# A nanobody against the helical face of a DUF86 protein

The nanobody covers a mostly helical surface of a DUF86 domain-containing protein from Flavobacterium. A cluster of glutamates meets CDR3, while a glutamine and a hydrophobic patch meet CDR2. The structures and effects described here come from a prediction model, with no binding measurements behind them.

Target: MAKSFAHCKAIGVKENYDFAETEAYDALIIKLTRNSDVFFQQIVKGYFKLKGEDHLFFIDRLNLLEKIGVIDSADALMELKSFRNQAVHEYSAVAFQELYEEAVQLTPFFQKTVSDFTNYLKREGAL

Starting nanobody: EVQLVESGGGQVETGGSLRLSCQASGSISSFKFMAWFRQRPGKEREFVATILRAAGFTTYGSSVKGRFTISRDNAKSTVYLQMNSLKPEDTAVYYCYAFKRGSKSWGQGTQVTVSS

Modelled complex:
Amino acid sequence: MAKSFAHCKAIGVKENYDFAETEAYDALIIKLTRNSDVFFQQIVKGYFKLKGEDHLFFIDRLNLLEKIGVIDSADALMELKSFRNQAVHEYSAVAFQELYEEAVQLTPFFQKTVSDFTNYLKREGAL
Amino acid sequence: EVQLVESGGGQVETGGSLRLSCQASGSISSFKFMAWFRQRPGKEREFVATILRAAGFTTYGSSVKGRFTISRDNAKSTVYLQMNSLKPEDTAVYYCYAFKRGSKSWGQGTQVTVSS
Repeated sequence: MAKSFAHCKAIGVKENYDFAETEAYDALIIKLTRNSDVFFQQIVKGYFKLKGEDHLFFIDRLNLLEKIGVIDSADALMELKSFRNQAVHEYSAVAFQELYEEAVQLTPFFQKTVSDFTNYLKREGAL
Repeated sequence: EVQLVESGGGQVETGGSLRLSCQASGSISSFKFMAWFRQRPGKEREFVATILRAAGFTTYGSSVKGRFTISRDNAKSTVYLQMNSLKPEDTAVYYCYAFKRGSKSWGQGTQVTVSS
């Protein structure tokens, strides 16, 4: 994901993208979508299962993590989930270039969130 | 449709500081992020800084990280760029940008010139 992000950052924001530029952004979106799914469905969910709280709704899990200071923002992760849902259902029509801009802006936030939560898990001995 | 007007540009010596402002004609709380871009002479427009709506999370271009700070004031519908330790390479037209799905807005730009 880091290489795809750096590549897309170098391309920047345009009105039109050539084939190679489109391929670079598509790769970033796929990787961001896949990695966020792993984070939410395996890592975060697994943590709450170990804590005996696997009954919580998704937003309640994130709100708890924010409250204890291990992630910066539950709301921003909900925006990432909204992005992921849009990316899975979006055809190449009108709004697809807007997904490119969102992916570039969400990636650093997601990377920091994963890093912060991973460091927390190491301190707790869960990794 | 939201209009963005930048201000605060001007001339400054190397090592100096400037604060850019971006006034929106309406609420900025609905945009997913606000950002600053710049266009240096003979170069393409490049990313400077962004601030996400939901987290207030900020991201910076590598050439400005540690020297520039983006911030916002939702009550005033204003985004700021505090530029410290300015270099001649920071000479550019600076553009404010607001994004949400289906609505993108650019400002007209403000000139920043950093003399040696």

Numbering is sequential along each chain, not by an antibody scheme. Mutations are always in the binder, and each mutant is built on and compared with the incumbent, the best design so far.

## CDR3 and the glutamate cluster

The F99E/G102L mutant is predicted to associate less readily than the starting design. Binder F99 lies against target E98, E101 and E102, and G102 makes a backbone hydrogen bond to target E98. The new glutamate sits near that same acid, plausibly repelling it, and the pose changes, with the leucine on target Y91 and F96.

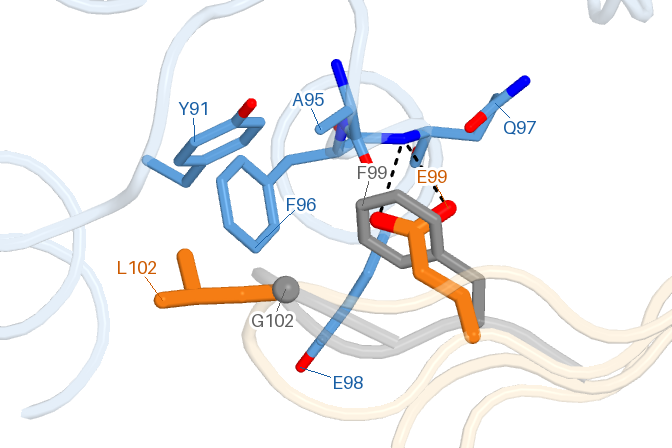
F99E/G102L near target Y91, F96, Q97 and E98 (blue), with old side chains gray, new ones orange and the old binder laid onto the new pose. Dashes in these pictures mark polar contacts in a single prediction; some don't hold up in repeat predictions, and the text doesn't count them.

A55G/F99W is expected to bind more tightly, and becomes the incumbent. The indole keeps the packing on target E101 and E102 and adds a hydrogen bond to E101, which a phenyl ring cannot donate. In CDR2, glycine gives up alanine's contact with target F109. The tryptophan is a tempting explanation, but either mutation could contribute.

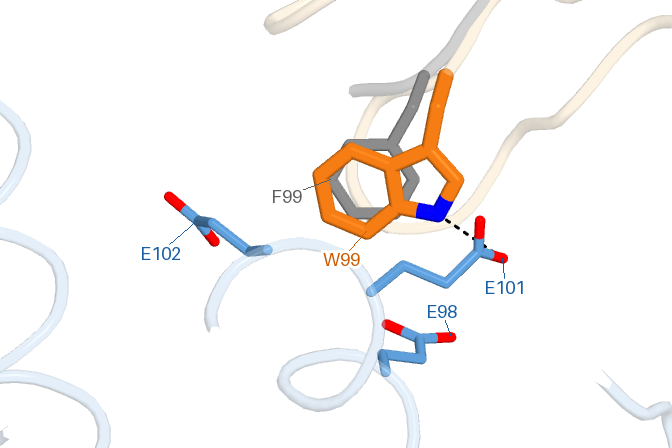
F99W beside target E98, E101 and E102.

## The tip of CDR2

For S29L/R53Q, the computed verdict is a gain, and both mutations are carried forward. Position 29 in CDR1 has no persistent target contact before or after, and the glutamine forfeits arginine's salt bridge to target E79. The contacts do not explain the improvement.

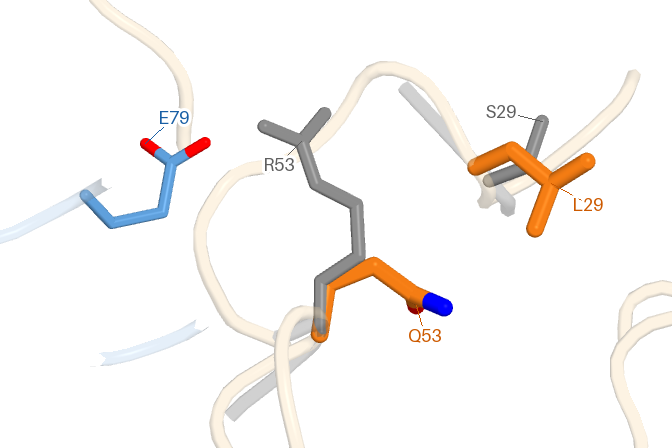
S29L/R53Q, with target E79.

A54P/G55V produces far looser predicted binding than the incumbent. Binder A54 rests on target D75 and A76. Proline loses those contacts, while valine reaches target S73 and A76 where glycine only grazed S73. The loop may not tolerate the added rigidity or bulk.

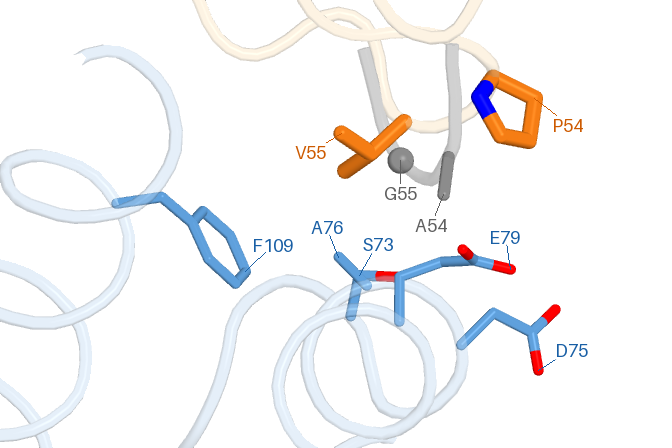
A54P/G55V near target S73, D75 and A76.

## CDR1 and CDR3 over the acidic helix

F33Y/W99F shifts modelled binding unfavorably. Tyrosine keeps the CDR1 ring's packing on target E101 and Q105 and adds a hydrogen bond to E101, while position 99 loses its own bond to that glutamate. The two donors are apparently not interchangeable.

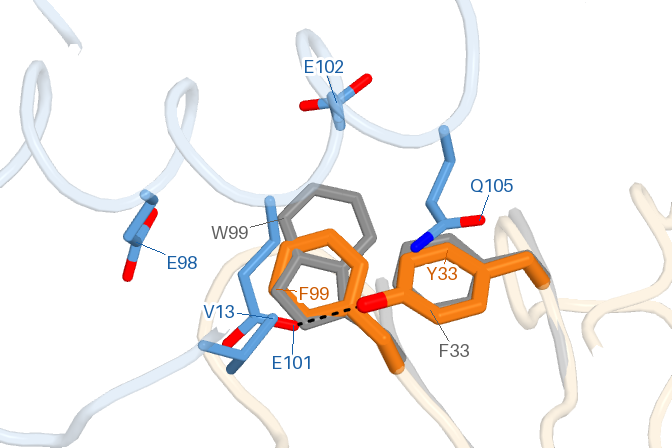
F33Y/W99F beside target E98, E101, E102 and Q105.

W99K/R101S is predicted to be strongly detrimental. Lysine forms salt bridges with target E98 and E101, but serine loses arginine's bridge to target E102 and its packing on Q86. The pose shifts, and binder K32 and K104 lose their bridges to target E79 and E101. Complementary charge at one position seems a poor exchange for that network.

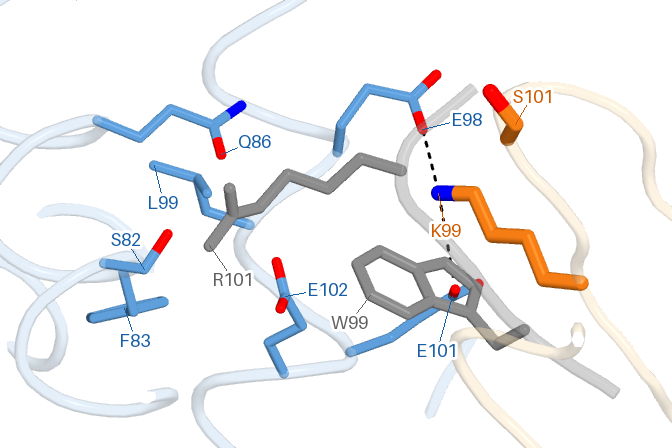
W99K/R101S among target Q86, E98, E101 and E102.

## Around target Q105 and the hydrophobic patch

The T50S/L52R mutant associates far less readily in the model. In the incumbent, T50 hydrogen-bonds to and packs against target Q105, and L52 covers target Q105 and F109. The mutant cannot be placed reliably, perhaps because it removes a methyl group and puts a charge against an aromatic surface.

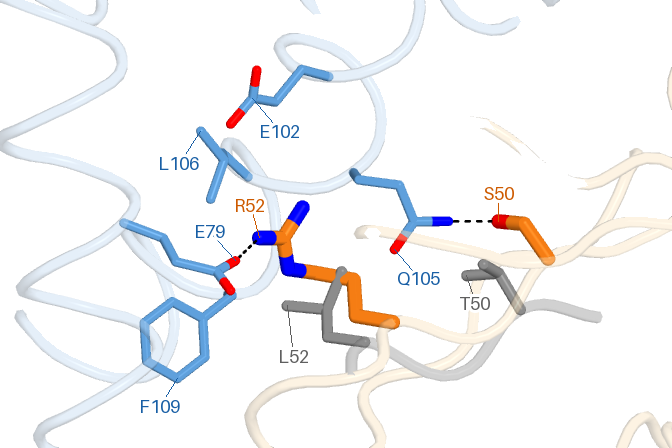
T50S/L52R near target Q105, L106 and F109.

F33I/F57H is expected to bind far more loosely, and its position on the target is uncertain. Binder F33 normally lies on target E101 and Q105, and F57 on target P108, F109 and K112. A branched isoleucine and a smaller, polar histidine may cover these surfaces poorly.

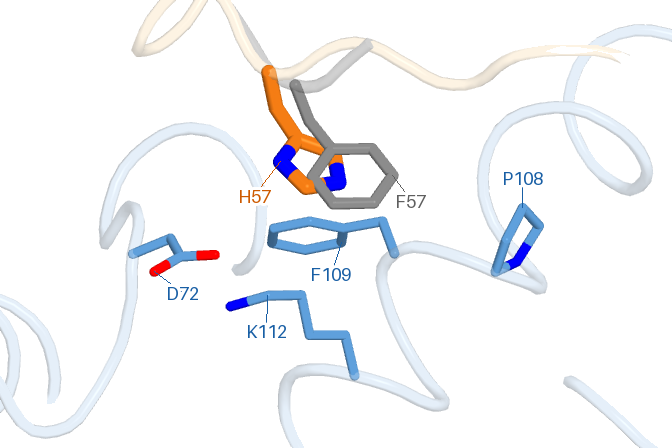
F57H beside target P108, F109 and K112.

For F33Y/T50I, the computed verdict is a large loss, again without a dependable pose. Both original residues touch target Q105. Isoleucine lacks the hydroxyl that bonds to this amide, and the two larger side chains might also crowd it.

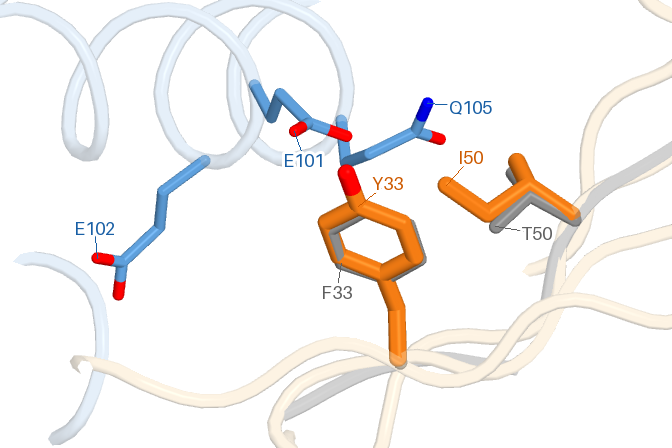
F33Y/T50I laid onto the earlier pose, with target E101, E102 and Q105.

## CDR3 and its neighbors at target E101

Y97E/S103G produces tighter predicted binding and becomes the incumbent. This is surprising: tyrosine's hydrogen bond to target E101 gives way to a nearby like charge, and position 103 makes no lasting contact either way. Binder R101, however, gains a hydrogen bond to target S82 and packing on E102, so the benefit may come indirectly from how CDR3 settles.

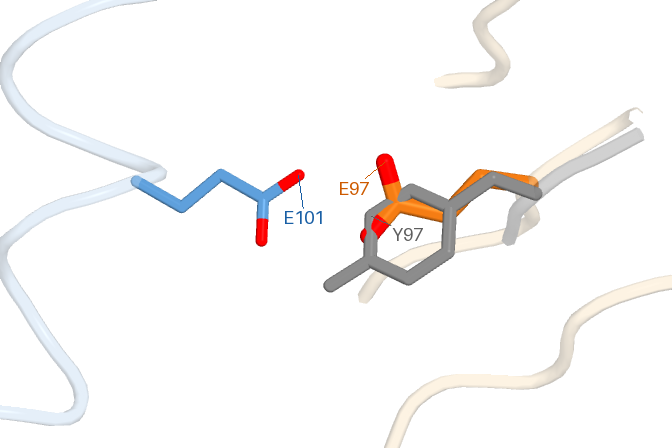
Y97E next to target E101.

F33Y/W99F, placed in this new background, shifts modelled binding unfavorably again. Tyrosine once more bonds to target E101, but binder R101 loses its newly gained contacts and L52 leaves target Q105. The extra hydrogen bond does not appear to cover those costs.

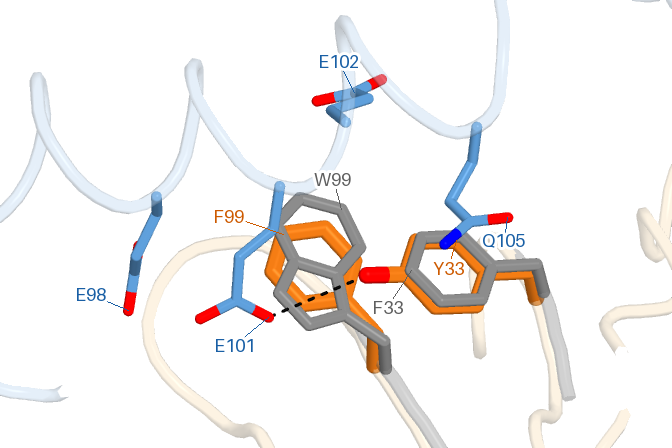
F33Y/W99F with target E98, E101, E102 and Q105.

## The CDR1 and CDR2 packing surface

F33L/G55L is predicted to be highly detrimental, leaving no reliable pose. Leucine removes the flat ring over target E101 and Q105, and adds bulk where glycine brushes target S73. Either change could be responsible.

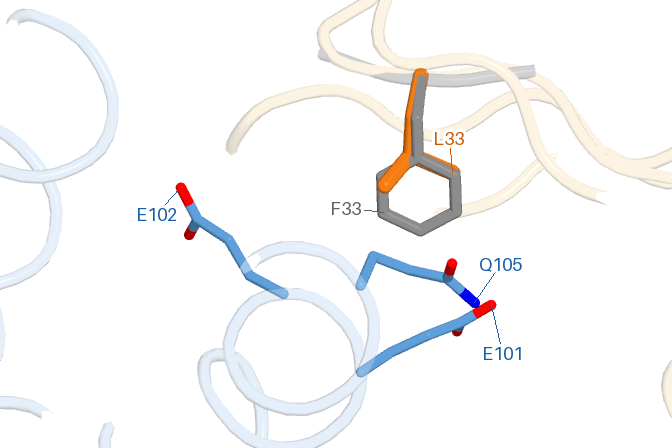
F33L laid onto the earlier pose, with target E101, E102 and Q105.

The T50W/T59A mutant is predicted to associate far less readily. Tryptophan still packs against and hydrogen-bonds to target Q105, but binder L52 moves from target Q105 and F109 to L106, possibly displaced by the indole. Alanine also gives up threonine's contact with target P108.

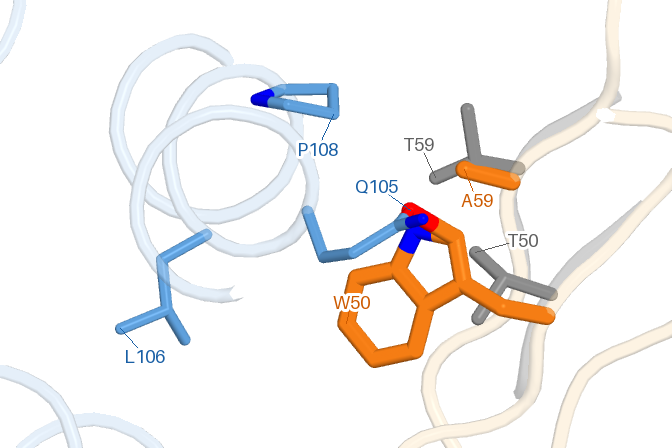
T50W/T59A near target Q105, L106 and P108.

## CDR3 at target E102

E97D/W99F is expected to bind much more loosely. Aspartate keeps a negative charge near target E101, while the smaller ring loses that residue and retains only E102. Binder R101 stops packing on target E102 as well, suggesting that the shorter side chains support the loop less well.

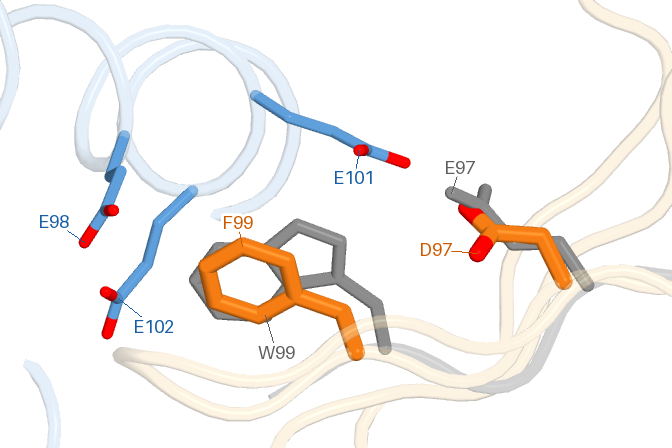
E97D/W99F beside target E98, E101 and E102.

For W99H/R101Y, the computed verdict is a loss. Histidine only skims target E98 and E101, and tyrosine keeps none of arginine's contacts with target S82, Q86, L99 and E102. Binder K32 switches its salt bridge from target E79 to E102, apparently without making up the difference.

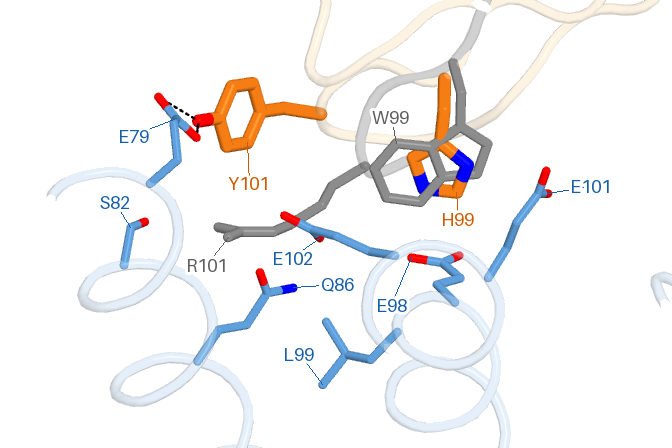
W99H/R101Y among target S82, Q86, E101 and E102.

## Between target E101 and Q105

T50V/K104R produces far looser predicted binding, with no trustworthy placement. Both changes look conservative, but valine lacks threonine's hydroxyl for target Q105, and arginine may not reproduce the geometry of lysine's salt bridge to target E101.

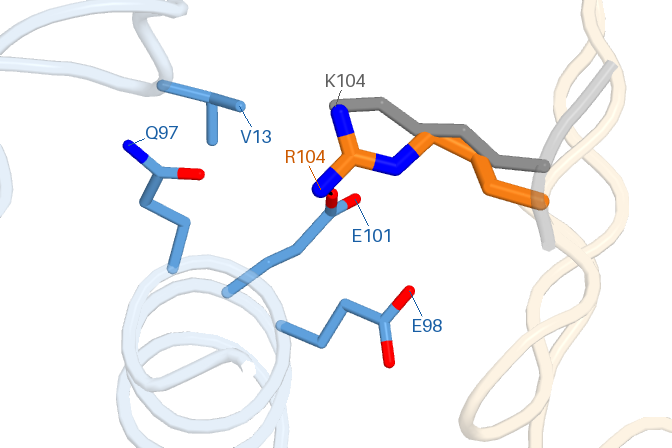
K104R near target V13, Q97, E98 and E101.

F33L/T50A shifts modelled binding sharply for the worse. Both smaller residues still touch target Q105, but the hydrogen bond from position 50 is gone, and target E101 loses both the ring and its bridge to binder K104. New contacts, including a hydrogen bond from binder T59 to target Q105, do not seem to compensate.

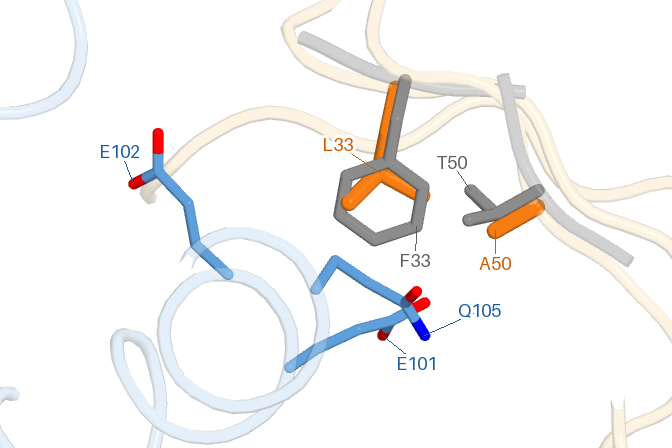
F33L/T50A beside target E101, E102 and Q105.

## The whole interface

The best design carries S29L/R53Q/A55G/Y97E/F99W/S103G. It is predicted to bind far better than the start, with a confidently modelled interface.

Final nanobody: EVQLVESGGGQVETGGSLRLSCQASGSILSFKFMAWFRQRPGKEREFVATILQAGGFTTYGSSVKGRFTISRDNAKSTVYLQMNSLKPEDTAVYYCEAWKRGGKSWGQGTQVTVSS

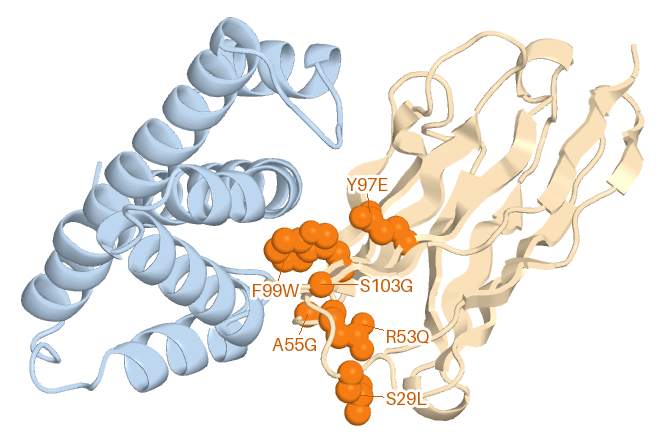
The final complex, with the target pale blue, the binder pale orange and side chains that differ from the start as orange spheres.

On the acidic helix, the predictions favor aromatic packing flanked by positive charge. Binder F33 and W99 together cover target E101, E102 and Q105, while binder K32, R101 and K104 pair with target E79, E102 and E101, respectively. Charge alone is a poor guide, since glutamate at binder position 97 belongs to an improved mutant and lysine at 99 to a much poorer one.

In CDR2, they favor a small hydrogen-bonding threonine at 50 for target Q105, hydrophobic L52 and F57 around target F109, and small residues at 54 and 55. The changes to avoid are replacing binder F33 or T50, shrinking W99, removing R101 and bulking up the CDR2 tip. Because the mutations come in pairs, each of these single-position preferences remains an inference.